# Fitting a minibinder to a Chromatiales protein

The target is a carboxypeptidase regulatory-like domain-containing protein from Chromatiales, possibly one domain of it. Its site mixes tryptophans, methionines and prolines with acidic side chains, so an 86-residue minibinder must cover nonpolar surface while accommodating nearby charge. All structures here are modelled, and every effect is a prediction about the interface, with nothing measured.

Target sequence: MCIKNMMTTLLVASATLWGTMSAASETAPPWTQPNWERITDEERQPATEQEIEQVMLPTLNQNGVRYLTGGFGVAERAWLAKHGAAYPLRIEFSRGLRGEFVSDVKLTLRDAQGRVVFEATSEGPLMYIDLPLGRYSGEAVYAGQSRHFSVSVPRSGQARTYINFP

Starting binder: MIISILIELEGGRVLVAKINEDTKRAKLIGLDVKEKKLIFVQEATAASARRVAKFYRSLGDIKVKEFETEEDLKKALSELAEEESQ

Structure prediction before any mutation:
Amino acid sequence: MCIKNMMTTLLVASATLWGTMSAASETAPPWTQPNWERITDEERQPATEQEIEQVMLPTLNQNGVRYLTGGFGVAERAWLAKHGAAYPLRIEFSRGLRGEFVSDVKLTLRDAQGRVVFEATSEGPLMYIDLPLGRYSGEAVYAGQSRHFSVSVPRSGQARTYINFP
Amino acid sequence: MIISILIELEGGRVLVAKINEDTKRAKLIGLDVKEKKLIFVQEATAASARRVAKFYRSLGDIKVKEFETEEDLKKALSELAEEESQ
Repeated sequence: MCIKNMMTTLLVASATLWGTMSAASETAPPWTQPNWERITDEERQPATEQEIEQVMLPTLNQNGVRYLTGGFGVAERAWLAKHGAAYPLRIEFSRGLRGEFVSDVKLTLRDAQGRVVFEATSEGPLMYIDLPLGRYSGEAVYAGQSRHFSVSVPRSGQARTYINFP
Repeated sequence: MIISILIELEGGRVLVAKINEDTKRAKLIGLDVKEKKLIFVQEATAASARRVAKFYRSLGDIKVKEFETEEDLKKALSELAEEESQ
């Protein structure tokens, strides 16, 4: 006779029946209300640790170069800030005079010899890219509009670059 | 165009990904259909929302459904809530 079976039996035998006096929901289901999925005031506050832990953003790899991308929403940006902290290059993409976040930016980076070392399409306003120390020239294309820039990846720390499209 | 992806978890919990294919913005919405409670709403990228759905689909025992209209999503949620109350 297994001790585990006796312990399981004792737990089941000690279970008490709480009646179904728990109030049947008196409220209409949330999804029947207008704008039921609206971002609340709570969503405008910093993300909780649990909200950050639920973020599903993978580490991506393009031809040996690790990168992260995403960043719509407070939890995703906090996740990226945490997991991207050790990445030496951070790029933020926006458009217009108000700096609205955009996605689907095609990014090409070339080294000092003009060789393409990184090509990827952003999946949100942010990219974190693990490139060696050096100078790079970049082209970012959004909705057929091209922006050229340069960036120096430091020996330590993180370079931060902001690309705005009209 | 907004699509909705419904992921049926355990115990009456569901996860809904509402994805705007034009802006690439999405929302991840946690619901308890048994208790009729909204648990959370988080903004996300369309790609991350699709990865969540892909992950759960890969588990094999998790039902994942797509809807092209809000009406069909609401109908599915209401039917699931009815099932969980029995």

Mutations are always in the binder. Each design is compared with its parent, the best design up to that point.

## Design 1: A81Q

Binder Ala81, in helix 2, rests against target Trp31. Replacing it with glutamine is computed to be neutral, and the parent stays. Gln81 meets the same ring, so its extra length and amide apparently add little.

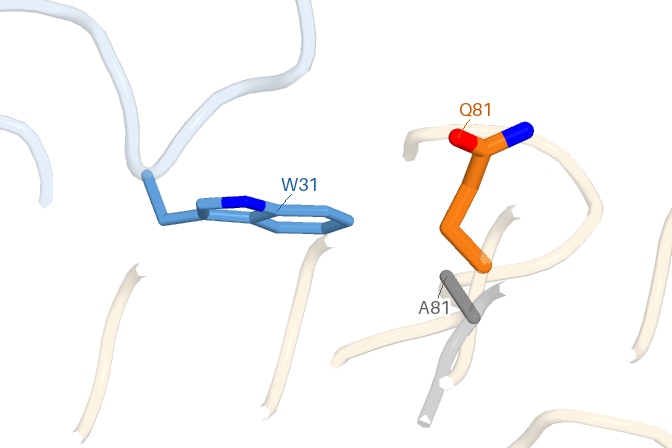
A81Q beside target Trp31, with the old side chain gray, the new one orange and target residues blue. Dashes in these pictures mark polar contacts in a single prediction; the text follows the consensus of the predictions, so the two can differ.

## Design 2: V52L

In helix 1, binder Val52 touches target Met56. Leucine makes no appreciable computed difference and is not kept. Although larger, it only grazes Met56, suggesting some tolerance at this contact.

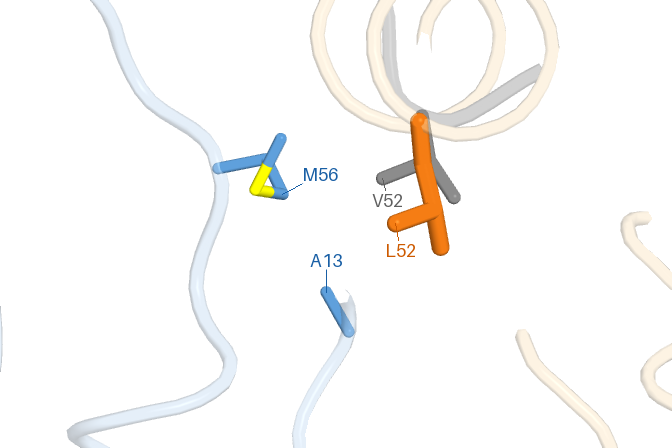
V52L with target Ala13 and Met56.

## Design 3: T45G, S48N, K74V

Binder Thr45, in strand 4, contacts target Gly70, Phe72, Glu76 and Glu123. Ser48 in helix 1 touches target Leu57 and hydrogen-bonds to Glu76, while Lys74 in helix 2 lies against target Trp31.

The combination is computed to be neutral and is set aside. The pose shifts, and Gly45 retains only its backbone bond to Glu76. Asn48 bonds to Glu76 and the target's Met56 backbone, and Val74 still meets Trp31. Gains may offset losses.

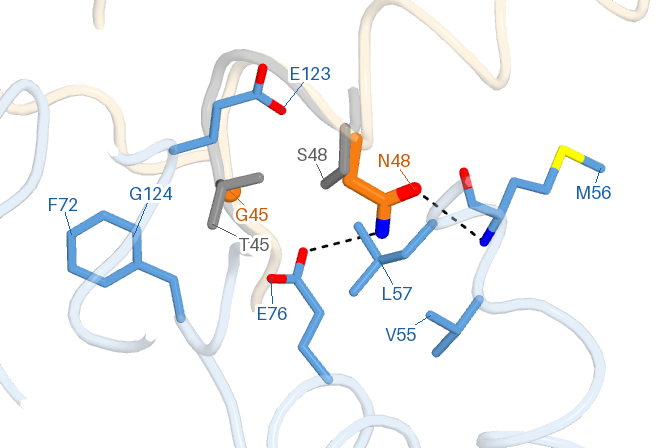
T45G and S48N with target Met56, Leu57, Phe72, Glu76 and Glu123.

## Design 4: K27Y, E43H, A44I

Binder Lys27, in strand 3, hydrogen-bonds to the backbone of target Glu37 and touches Ile39. In strand 4, Glu43 lies against target Phe72 and Gly73, and Ala44 shares a backbone bond with Phe72.

These mutations are computed to be strongly unfavorable and are dropped. In a shifted pose, His43 keeps its neighbors, but Tyr27 has no steady partner and Ile44 only brushes target Glu76. Binder Ser48 also loses its bond to Glu76. The lost hydrogen bonds may matter, though no mutation can be singled out.

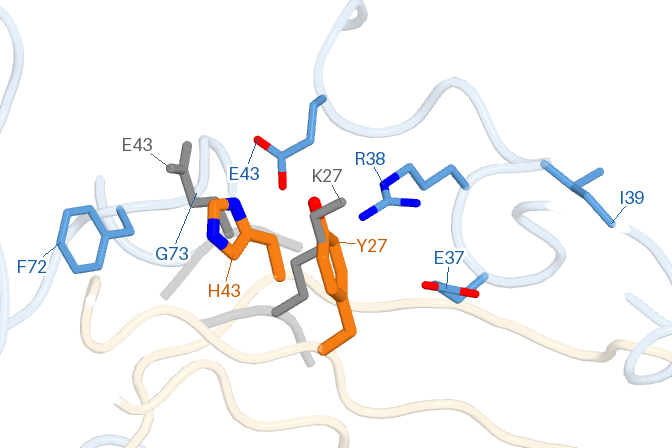
E43H and K27Y with target Glu37, Ile39, Phe72 and Gly73.

## Design 5: L38A

Binder Leu38 extends from strand 4 to target Pro30. Shortening it is computed to be unfavorable, so leucine stays. Ala38 hardly reaches target Pro30 or Met21, and a methyl group probably covers too little of the proline ring.

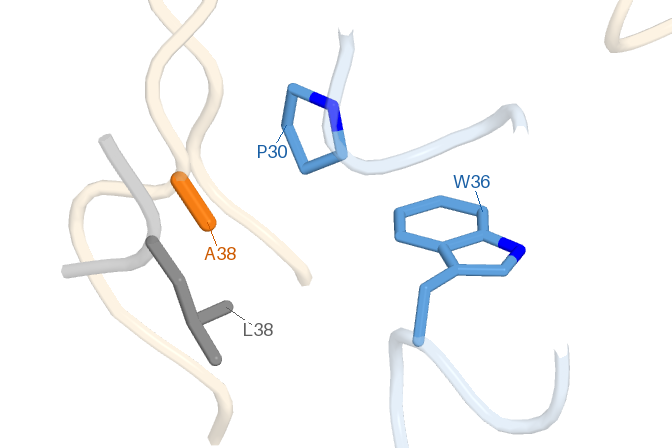
L38A with target Pro30 and Trp36.

## Design 6: I39H, A44M, E70Q

Binder Ile39, in strand 4, has no steady partner, and Ala44 makes its backbone bond with target Phe72. Glu70 in helix 2 hydrogen-bonds to target Trp36 but sits near the like charge of Glu37.

Together the mutations are computed to be favorable, and this design becomes the parent. His39 lies against target Trp18 and bonds to its backbone, while binder Phe55, Tyr56 and Leu59 gain contacts with the target helix bearing Met7 and Leu11. Met44 only skims target Phe72 and Glu76, and Gln70 has no steady contact. The broader interface and removal of charge repulsion could both help, but their shares are unknown.

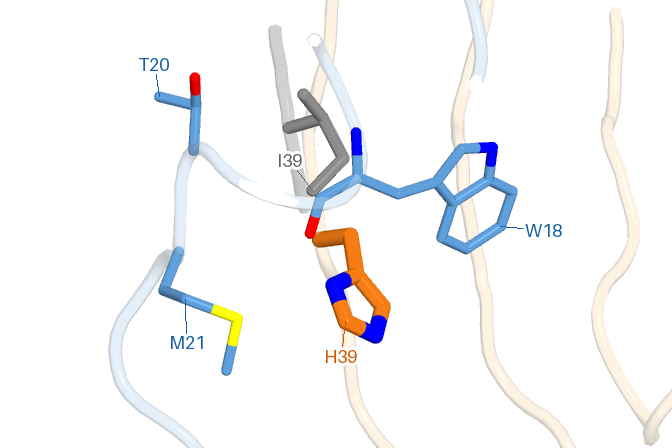
I39H with target Trp18, Thr20 and Met21.

## Design 7: K36E, F40R, L59R

In strand 4, binder Lys36 touches target Pro29, and Phe40 covers target Leu17 and Trp18. Leu59 in helix 1 meets target Met7.

The set is computed to be unfavorable and is discarded. Glu36 still touches Pro29. Arg40 keeps Leu17 and forms a salt bridge with target Glu51, but leaves Trp18, while Arg59 loses Met7. The new ion pair may not repay the lost nonpolar contact.

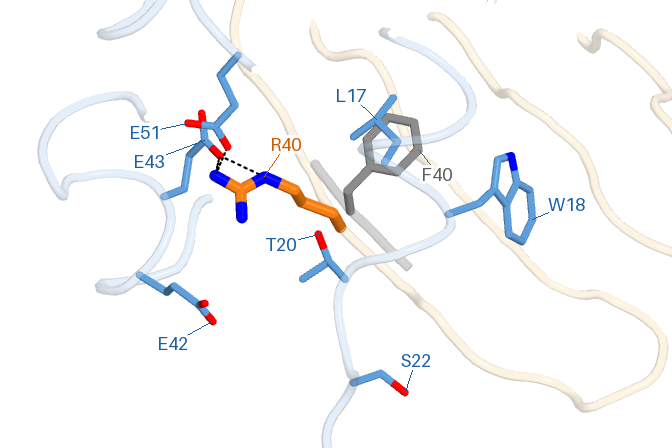
F40R with target Leu17, Trp18 and Glu51.

## Design 8: L31P

Binder Leu31, in strand 3, contacts target Trp31 and Trp36. Proline is computed to be strongly unfavorable, and the parent stands. It keeps only Trp31, the pose moves, and binder His39 loses its bond to target Trp18. Proline has less reach and no backbone NH, so it probably both uncovers Trp36 and disturbs the strand.

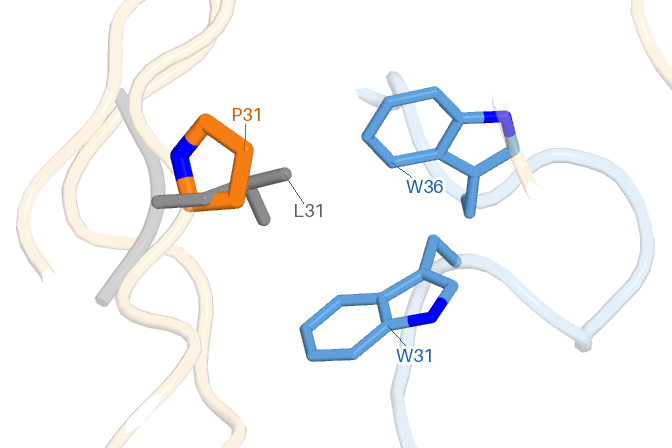
L31P with target Trp31 and Trp36, the parent superimposed on the variant's pose.

## Design 9: R51L

From helix 1, binder Arg51 touches target Pro58 and forms a salt bridge with Glu123. The swap to leucine is computed to be unfavorable and is not retained. Leu51 meets target Met56 but gives up both earlier partners, plausibly because it lacks arginine's reach and polar tip.

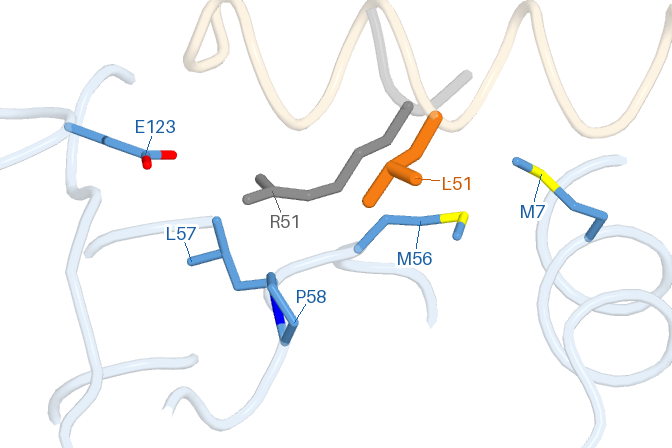
R51L with target Met56, Pro58 and Glu123.

## Design 10: T23D, L59Y, L77A

Binder Thr23, in a loop, grazes target Phe72 and Ser103. Leu59 touches target Met7, and Leu77 in helix 2 touches target Trp31.

This combination is computed to be strongly unfavorable and is dropped. The binder can no longer be placed reliably, so contacts cannot explain the result. Reduced cover for Trp31 is one possibility.

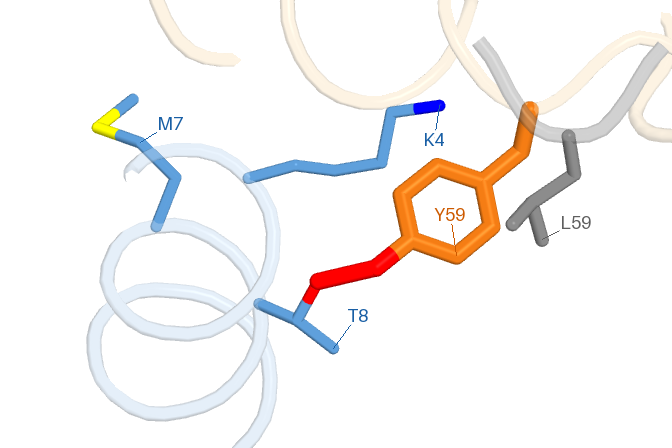
L59Y with target Lys4, Met7 and Thr8.

## Design 11: T45W, F55L, L77V

Binder Thr45 fits against target Gly70 and Phe72 and hydrogen-bonds to Glu76. Phe55 in helix 1 covers target Met6, Met7 and Leu10, while Leu77 meets target Trp31.

The computed effect is strongly unfavorable, leaving the parent in place. Again the binder's position is uncertain. Tryptophan could crowd the threonine's site, or the smaller side chains could leave gaps. This design and the previous one both shorten Leu77, but neither isolates it.

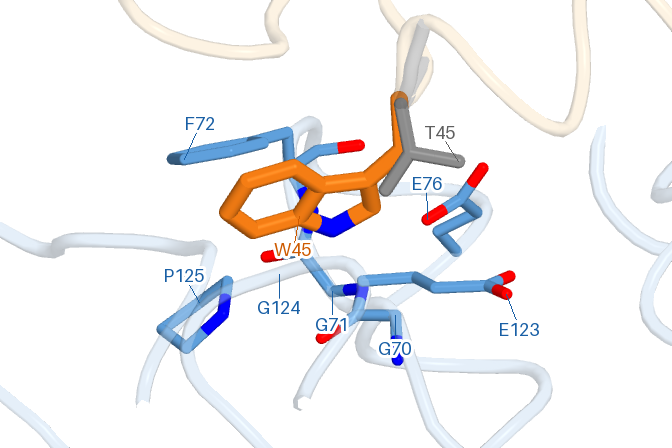
T45W superimposed on the parent's pose, with target Gly70, Phe72, Glu76 and Glu123.

## Design 12: R13K, E43D, F55E

Binder Arg13, in strand 2, lies against target Trp18. Binder Glu43 touches target Phe72 and Gly73, and Phe55 covers the target's Met7 patch.

These changes are computed to be strongly unfavorable and are not carried forward. Lys13 keeps Trp18, and Asp43 trades its contacts for a salt bridge with target Arg44. Glu55 leaves the patch, which binder Leu59 also loses. A carboxylate probably suits that nonpolar surface poorly, though Asp43 may contribute too.

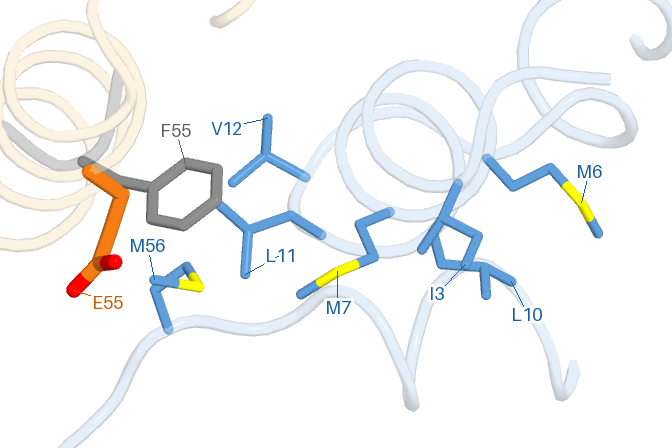
F55E with target Met6, Met7, Leu10 and Met56.

## Design 13: A47L

Binder Ala47, in helix 1, touches target Glu123. Leucine here is computed to be favorable, making this the new parent. Leu47 keeps Glu123 and also reaches target Leu57 and Pro58, likely burying nonpolar surface that alanine left open. Binder Arg51 exchanges its Glu123 salt bridge for a bond to the target's Met56 backbone, so that ion pair appears dispensable.

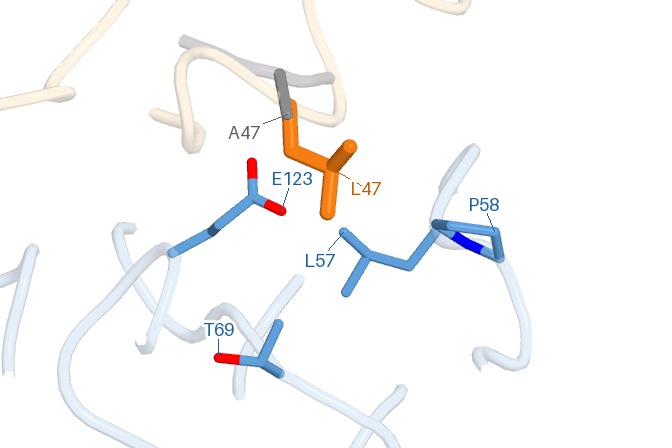
A47L with target Leu57, Pro58, Thr69 and Glu123.

## Design 14: L31D

Binder Leu31 now nestles among target Pro30, Trp31 and Trp36. Introducing aspartate is computed to be strongly unfavorable, so leucine remains. Asp31 hydrogen-bonds to Trp36 but loses the nonpolar contacts. Taken with the proline variant, this suggests that the rings need a sizable hydrophobic partner.

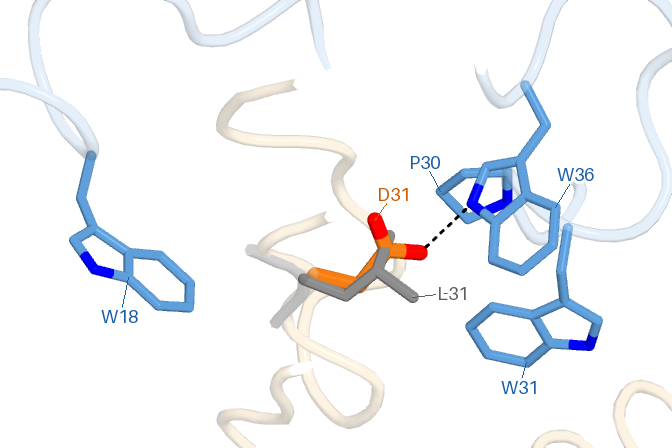
L31D with target Pro30, Trp31 and Trp36.

## Design 15: E43D

Binder Glu43 spans target Ile39, Phe72 and Gly73. Aspartate, now tested alone, is computed to be unfavorable and is not adopted. It touches only Ile39, and binder Lys27 loses its bond to target Glu37. With charge unchanged, shorter reach is the likely cause.

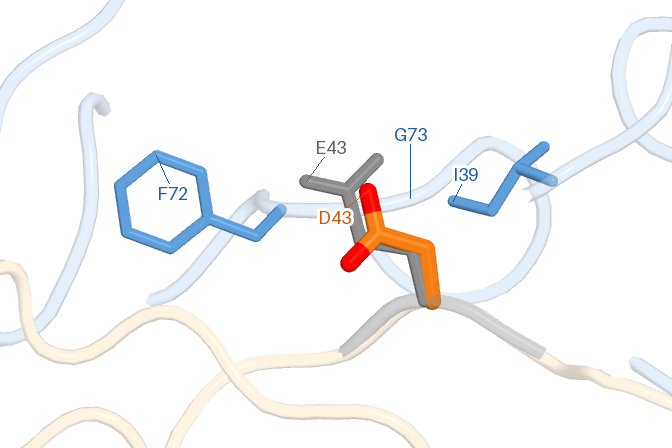
E43D with target Ile39, Phe72 and Gly73.

## Design 16: E43K

This mutation reverses the charge of binder Glu43, the neighbor of target Ile39, Phe72 and Gly73. The computed result is unfavorable, and glutamate stays. Lys43 leaves those partners for the target's own Glu43. Length alone seems insufficient, since the side chain must also settle against the Phe72 loop.

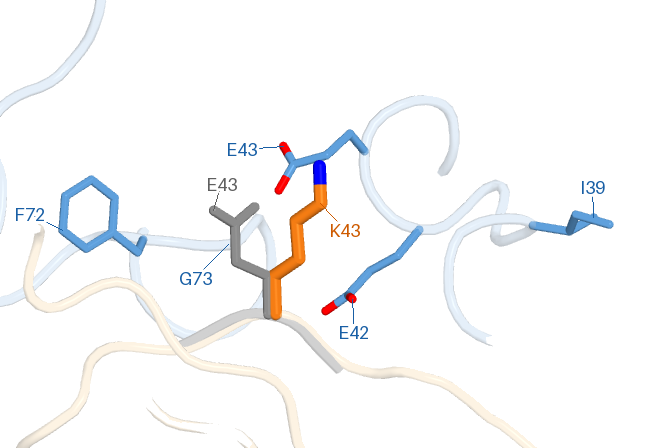
E43K with target Ile39, Glu43, Phe72 and Gly73.

## Design 17: Q42N

Binder Gln42, in strand 4, makes only glancing contact with target Leu17, Glu51 and Ala75. Asparagine is computed to be unfavorable and is not kept. It brushes target Leu17 and Glu43, and such faint contacts do not explain the difference.

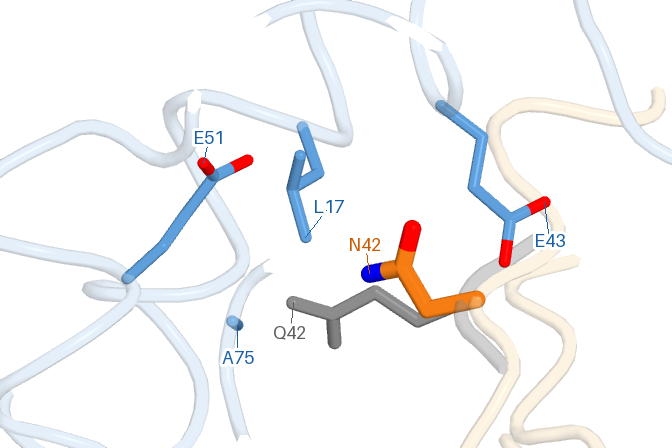
Q42N with target Leu17, Glu43, Glu51 and Ala75.

## What the target wants

Design 13 is the best overall, carrying I39H, A44M, E70Q and A47L. It is computed to be much more favorable than the start, with a confidently predicted interface.

Final binder: MIISILIELEGGRVLVAKINEDTKRAKLIGLDVKEKKLHFVQEMTALSARRVAKFYRSLGDIKVKEFETQEDLKKALSELAEEESQ

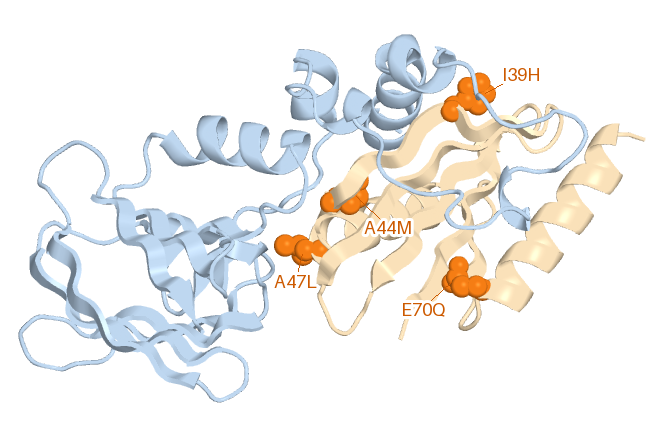
The final complex, with the target pale blue, the binder pale orange and side chains that differ from the start as orange spheres.

The predictions favor broad nonpolar coverage. Single mutations support leucine at binder position 31 against target Trp31 and Trp36, at 38 against Pro30, and at 47 against Leu57 and Pro58. Combined mutations suggest, less firmly, keeping binder His39 and Phe40 at target Trp18, Phe55 at Met7, and Leu77 at Trp31.

Among polar residues, the predictions favor the reach of binder Glu43 toward target Phe72 and of Arg51 toward Met56 and Pro58, along with glutamine at 42. The final model also retains hydrogen bonds from binder Lys27 to the target's Glu37 backbone, and from Thr45 and Ser48 to target Glu76. Binder positions 52 and 81 tolerate the substitutions tried.

The computed results argue against proline or aspartate at binder position 31, shortening the side chains at 38, 42 or 43, lysine at 43, and giving up hydrophobic contact for a new salt bridge.